Q: The target is a bacterial nucleotidyltransferase domain-containing protein: MDQAAAINLARQYKSCVQRLIEDAELIMFGSFAKGSFTDDSDIDIAIIVAEMQGDYFDIVPKLWELRGEIDSRIEPVMIEKNFDPSGFLAEVERTGIRI

The starting antibody Fv, with VH and VL each numbered sequentially, is: VH: QVQLQQSGPELVKPGASVKISCKASGYTFTIYAMNWVKQRPGQGLEWIGRIYPNNGDTNYSEKFKGKATLTADKSSSTAYMHLSSLTSVDSAVYFCARPKGAYPPGDPLDYWGQGTSVTVSS VL: DILLTQSPAILSVSPGERVSLSCRASQSVSSFLHWYQQRTNGSPRPLIKYASYLASGIPSRFSGSGSGTDFTLNINSVESEDIADYFCQQSYSSPLTFGAGTKLELK

Co-folded model of the target and the binder:
């Protein structure tokens, strides 16, 4: 699987996620975004939300469940837009591929 | 590819200290927590704590407060764990490990170092 | 601290057998329960994430189930390469905690 195929899968995943979190923004990061992927690589997807609505511990399992509609290589990472003390969101925005 | 390369084995006397290193490569070191985990022979794994290298923030398991001190050097992409006042119960293999995400810290630990053996001998 | 109790401590099996490994949490961890495999002299590696989702590169003979307090790792046909220690870990509450492990060995 190449980067273009991974982007296509990420777009399909975005449609599923937006049924759960209407305003979610998605950025593909990691090896598929960098072009350093292998056959065992995850499709790493940052899911950016304005504020954590509802319970984080309920939402994240649902994000993992939604990958089953698309591709089992998808690994979601949830990020709150206004809480980025490590700079992870800033780095993902700078280096990732917006979906 | 993500790699975590730990320093070599340590043989030390009771009461001494040791500093274990974990050099990271293949990713942006500063934006992910580095976790530390202890494993004694025949016993499970114990989470020691984590450090966020960007700002130096740490979280420690209560058991390891006063025993372990976590630091990071951004310029060398290296995390460190200092263990003080060593006794026989500190003899273990120590791992550094990194999750996939940064905040909130609910992700499992995807990437592990090879482990550093510490032996405290009388 | 959330205690994770794994059973059995040691499981002896023949190749091709189906096995089930148990992990019980002292309080609910929702689906924030992960499984790791550790071969002799190796580092732990992710096996199952969030109770039931295979990590990349893990064979489909592995599966996980459960939510809340009771979790199961299944291997539907054990192969010799599956001989290892298996650990569960919760990430619901700080501090992160692990089970004591199940050692899987051949008869």

A: All the structures and binding effects discussed here are computed predictions, not measurements.

Q: What does VL A51S in CDR-L2 do?

A: It is predicted to be harmless, with no gain. Neither alanine nor serine makes lasting contact with the target, so the starting design remains the incumbent, the best so far.

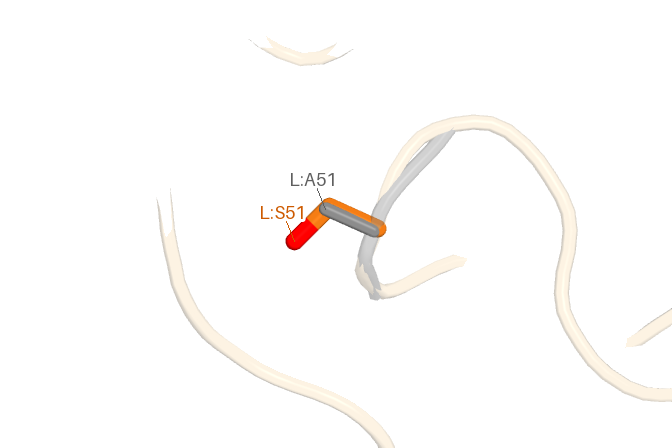
VL A51S, with the old side chain gray and the new one orange; target residues, blue in close-ups, are too distant to appear. In every panel, a dashed line is a polar contact in that particular model; only those that persist from model to model count as bonds in the text.

Q: What about VH I31K in CDR-H1 with VH N55E in CDR-H2?

A: That design is predicted to bind far worse and is dropped. VH I31 rests against target G87, F88 and E91, and its backbone hydrogen-bonds to S86. Lysine loses the F88 and S86 contacts, perhaps because a charged side chain suits that aromatic surface poorly. VH position 55 only grazes target P85 either way, but neighbouring VH N54 loses its bond to that residue's backbone. Either mutation could be responsible.

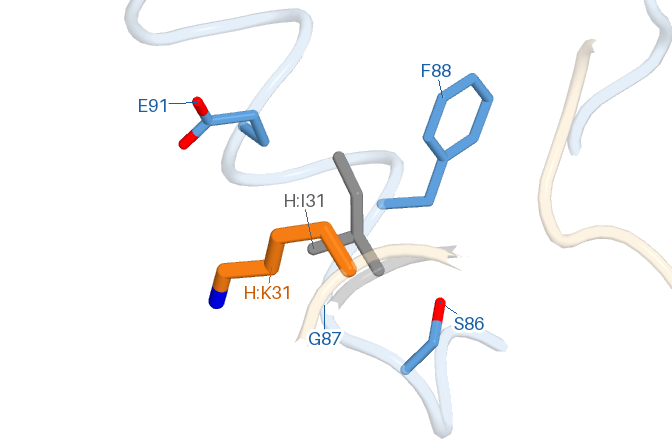
VH I31K with target S86, G87, F88 and E91.

Q: And VH G26A and T30V in CDR-H1, plus VL Y53D in CDR-L2?

A: Together they are predicted to be very harmful, and none is kept. Both VH positions are peripheral. VL Y53, however, lies against target W64, E65 and R67 and hydrogen-bonds to the E65 backbone, while aspartate reaches only W64. Replacing a broad ring with a negative charge near a glutamate is a plausible cause, though it is not isolated.

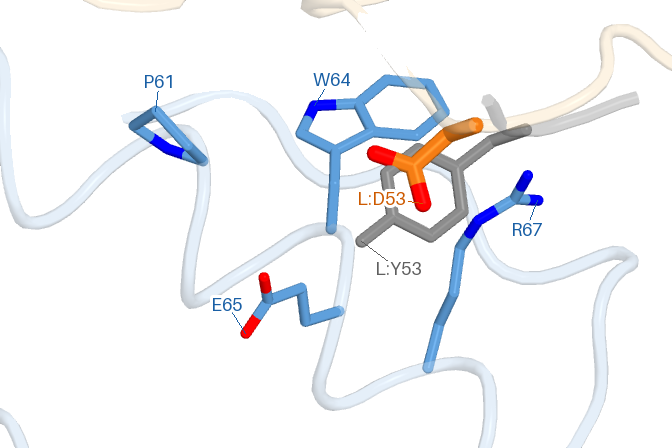
VL Y53D with target P61, W64, E65 and R67.

Q: How does VH I31M fare with VL S56T in CDR-L2 and VL Y92W in CDR-L3?

A: It is predicted to bind far worse, so the incumbent stands. VL T56 preserves the hydrogen bond to target D42, and VL W92 still meets target F57. The visible losses are in CDR-H1: methionine gives up target S86 and G87, and VH T28 disengages from target E91. Preserved contacts do not clear the VL mutations, though.

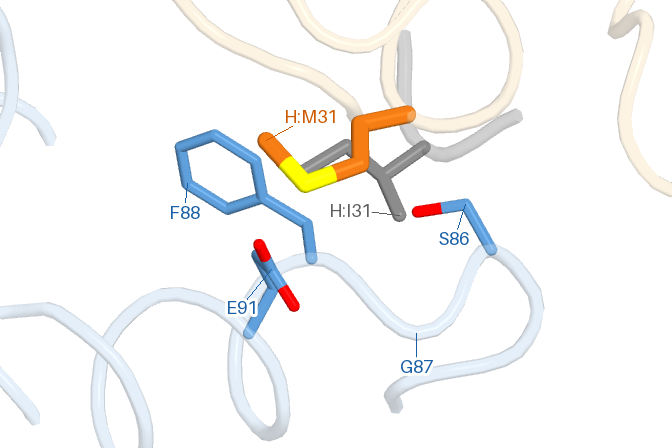
VH I31M with target S86, G87, F88 and E91.

Q: What happens with VH G101S in CDR-H3?

A: Predicted binding is about the same, and the mutation is not adopted here. Serine settles against target V77 and F88, which glycine only brushes, while VH T28 fits less closely against target E91. The gain and loss may cancel.

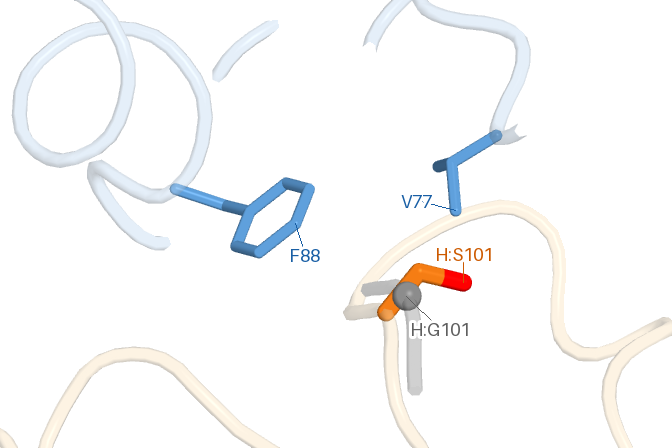
VH G101S with target V77 and F88.

Q: What about VH A102G in CDR-H3 with VL S30K in CDR-L1?

A: This design is predicted to bind better and becomes the incumbent. VL S30 hydrogen-bonds to the backbone of target F57; lysine instead lies along F57 and forms salt bridges with target D55 and D58. Removing the VH A102 methyl group loosens contact with target F88. Matching the acidic patch with a positive charge is the likelier benefit, but the mutations are not assessed separately.

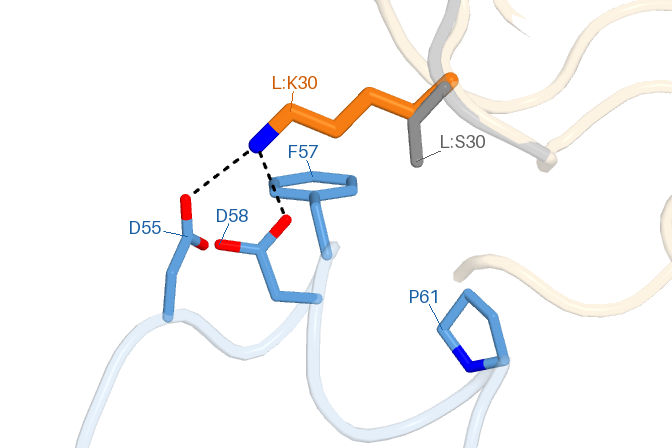
VL S30K with target D55, F57, D58 and P61.

Q: And VH Y103W in CDR-H3 with VL Y50D in CDR-L2?

A: The pair is predicted to be very harmful and is discarded. Tryptophan keeps the contacts with target F83 and P85 and adds S86. VL Y50 covers target V60 and W64, whereas aspartate loses V60, despite gaining a hydrogen bond to W64. VL F32 also loses target Y56, and VL L54 its backbone bond to target R67. A charge on this hydrophobic helix face may be costly, as may the bulkier VH ring.

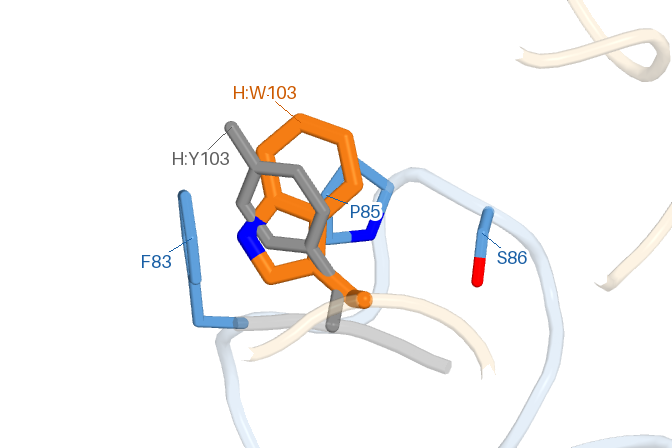
VH Y103W with target F83, P85 and S86.

Q: How do VH Y27K, T28F and I31N do, all in CDR-H1?

A: The design is predicted to bind worse, so none carries forward. VH position 27 goes from no steady contact to skimming target E91. Phenylalanine reaches target K34 and E91 but lacks the hydroxyl that lets threonine hydrogen-bond to E91. Asparagine keeps target F88 and bonds to the S86 and G87 backbones, yet loses isoleucine's snug fit against G87 and E91. The new polar contacts apparently do not compensate.

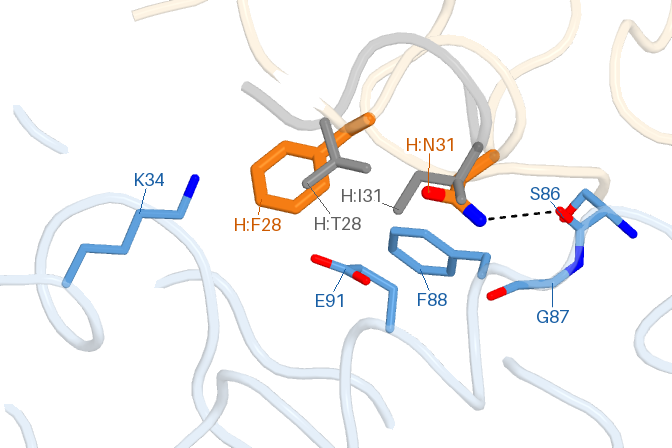
VH I31N and T28F with target K34, S86, G87, F88 and E91.

Q: What of VH Y27F with VL Y92N?

A: They are predicted to be harmful, leaving the incumbent unchanged. VH F27 makes only a glancing contact with target K34. VL Y92 leans on target F57, which the shorter asparagine scarcely reaches, so losing that aromatic pairing is the more evident explanation.

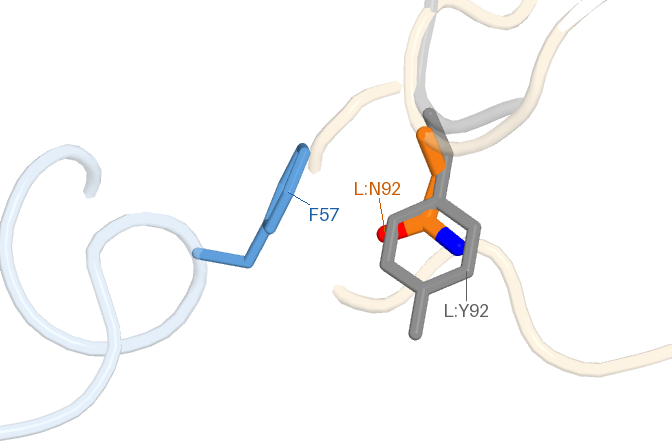
VL Y92N with target F57.

Q: What does VH G106K in CDR-H3 do?

A: It is predicted to be helpful and joins the incumbent. Glycine hardly reaches target Y56, whereas lysine lies against both Y56 and F57. No salt bridge appears, so the benefit probably comes from its long hydrocarbon stem covering the rings. The gain comes despite VH N54 losing its hydrogen bond to the target P85 backbone.

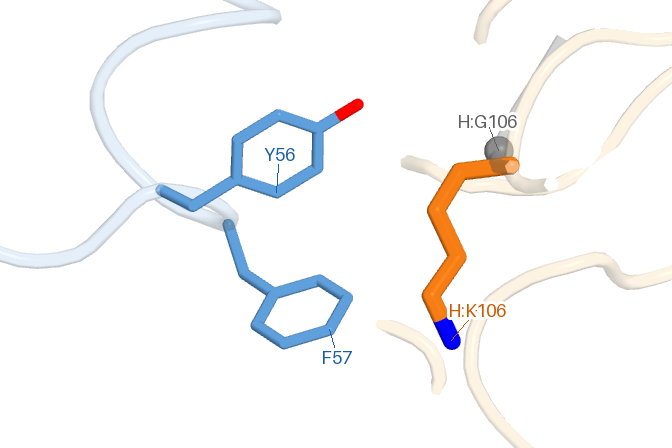
VH G106K with target Y56 and F57.

Q: And VH K100M in the same loop?

A: This is predicted to be harmless but no improvement, so lysine stays. Methionine gives up salt bridges with target D42, D44 and E75 and meets target W64 instead. Charged groups pay to shed water when they pair, which may be why a hydrophobic contact can substitute.

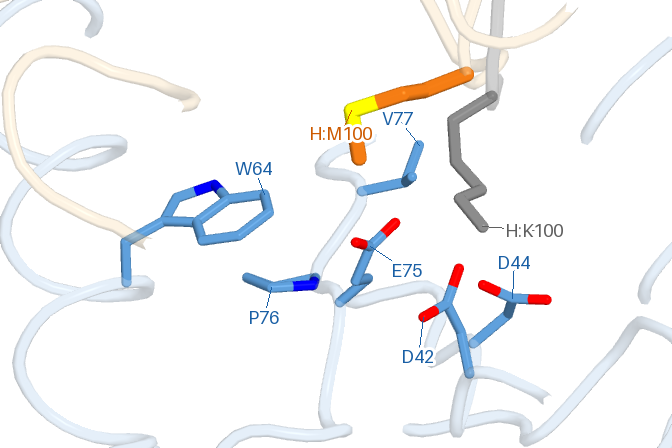
VH K100M with target D42, D44, W64 and E75.

Q: What about VH G101S and P105N in CDR-H3, with VL L54Q in CDR-L2?

A: The combination is predicted to bind better, and all three enter the incumbent. Serine again fills space against target V77 and F88. Asparagine lightly brushes target Y56 and V77, where proline has no steady contact, and VL Q54 keeps the backbone bond to target R67.

Nearby, VH N54 and G102 gain hydrogen bonds to target P85 and S86 respectively, and VH Y103 shifts from target P85 to I79, while VH T28 and P104 lose some packing. Since G101S alone is neutral in the starting design, replacing proline may let the loop settle differently, but no single mutation can take the credit.

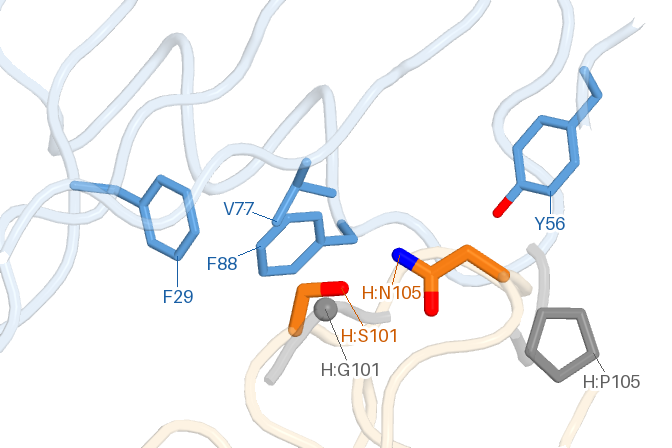
VH G101S and P105N with target F29, Y56, V77 and F88.

Q: How does the reversal VH S101G fare with VL Y53H?

A: It is predicted to bind about as well, and the incumbent stays. Glycine withdraws from target V77 and F88, and VH Y103 trades target I79 for P85 and S86. Histidine loses target E65 but retains W64 and R67, suggesting that a smaller ring can do much of tyrosine's work.

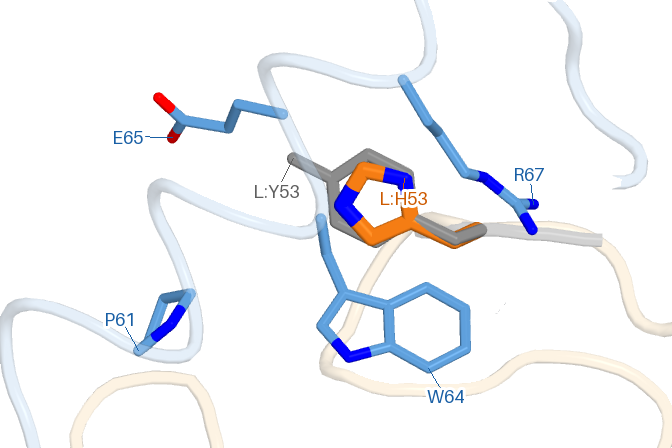
VL Y53H with target P61, W64, E65 and R67.

Q: And VH S101L with VH Y103I?

A: That design is predicted to bind far worse and is set aside. Leucine contacts target V77 and F88, as serine does. Isoleucine keeps target I79 and F88 but loses tyrosine's fit against F83 and its hydrogen bonds to the E80 and F83 backbones. VH K106 also loses its backbone bond to target Y56. The missing ring and hydroxyl could explain this, as could crowding by leucine.

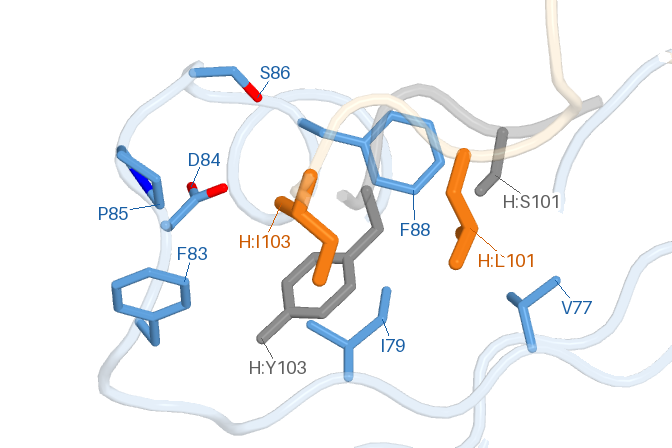
VH Y103I and S101L with target V77, I79, F83 and F88.

Q: What about VL F32W in CDR-L1 with VL Y50V?

A: The pair is predicted to be harmless, without displacing the incumbent. Tryptophan keeps phenylalanine's contacts with target Y56, F57, V60 and P61 and adds a hydrogen bond to the F57 backbone. Valine stays on target W64 and swaps V60 for P61. Elsewhere, hydrogen bonds are both gained and lost. Unlike aspartate, valine keeps VL position 50 hydrophobic, which may explain the tolerance.

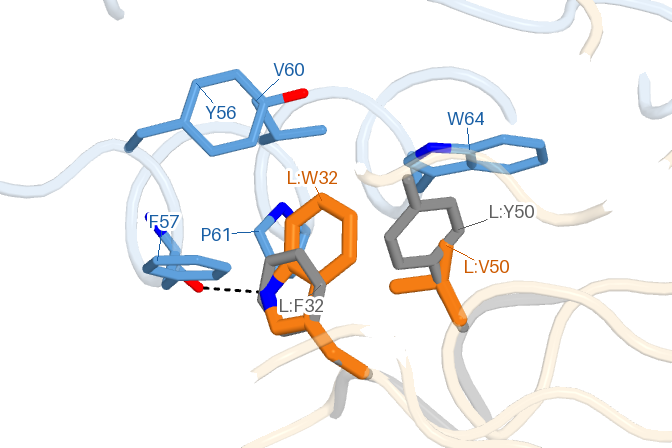
VL F32W and Y50V with target Y56, F57, V60, P61 and W64.

Q: What does VL Y92W do by itself?

A: It is predicted to be harmful, so tyrosine stays. Either ring meets target F57, but with tryptophan VL K30 loses its contact there, and VL Y53 loses target R67. The larger ring may disturb the fit around F57; the contacts do not explain the more distant loss.

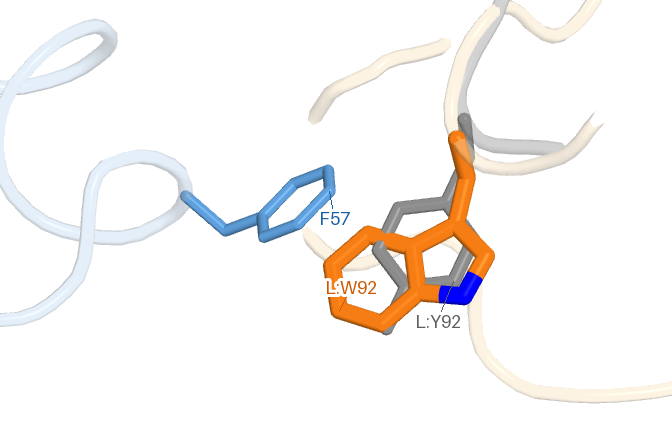
VL Y92W with target F57.

Q: Which design is best overall?

A: The incumbent carrying VH G101S, A102G, P105N and G106K with VL S30K and L54Q. It is predicted to bind far better than the start, with a confidently modelled interface. Its sequence is: VH: QVQLQQSGPELVKPGASVKISCKASGYTFTIYAMNWVKQRPGQGLEWIGRIYPNNGDTNYSEKFKGKATLTADKSSSTAYMHLSSLTSVDSAVYFCARPKSGYPNKDPLDYWGQGTSVTVSS VL: DILLTQSPAILSVSPGERVSLSCRASQSVKSFLHWYQQRTNGSPRPLIKYASYQASGIPSRFSGSGSGTDFTLNINSVESEDIADYFCQQSYSSPLTFGAGTKLELK

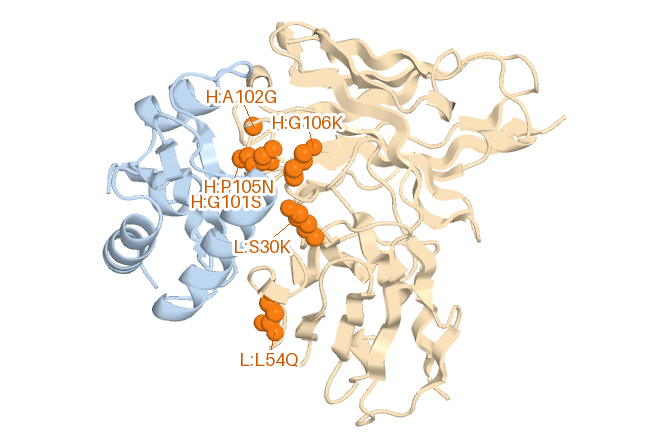
The final complex, with the target pale blue, the binder pale orange and side chains that differ from the start as orange spheres.

Q: What does this target want from a binder?

A: The predictions favor hydrophobic cover for target Y56, F57, V60, P61 and W64: rings at VL 32 and 53, tyrosine or possibly valine at VL 50, and tyrosine at VL 92. Lysine at VH 106 extends that cover and is the only mutation predicted to help on its own. Lysine at VL 30 complements target D55 and D58, while VH 100 accepts either lysine's salt bridges or methionine's hydrophobic contact.

Along target V77 to E91, they favor threonine at VH 28, isoleucine at VH 31, small residues at VH 101 and 102, and tyrosine at VH 103, perhaps aided by replacing proline at VH 105.

They disfavor tryptophan at VL 92. With less certainty, because these mutations come in combinations, they also argue against aspartate at VL 50 or 53, asparagine at VL 92, leucine at VH 101, and replacing VH I31 or Y103.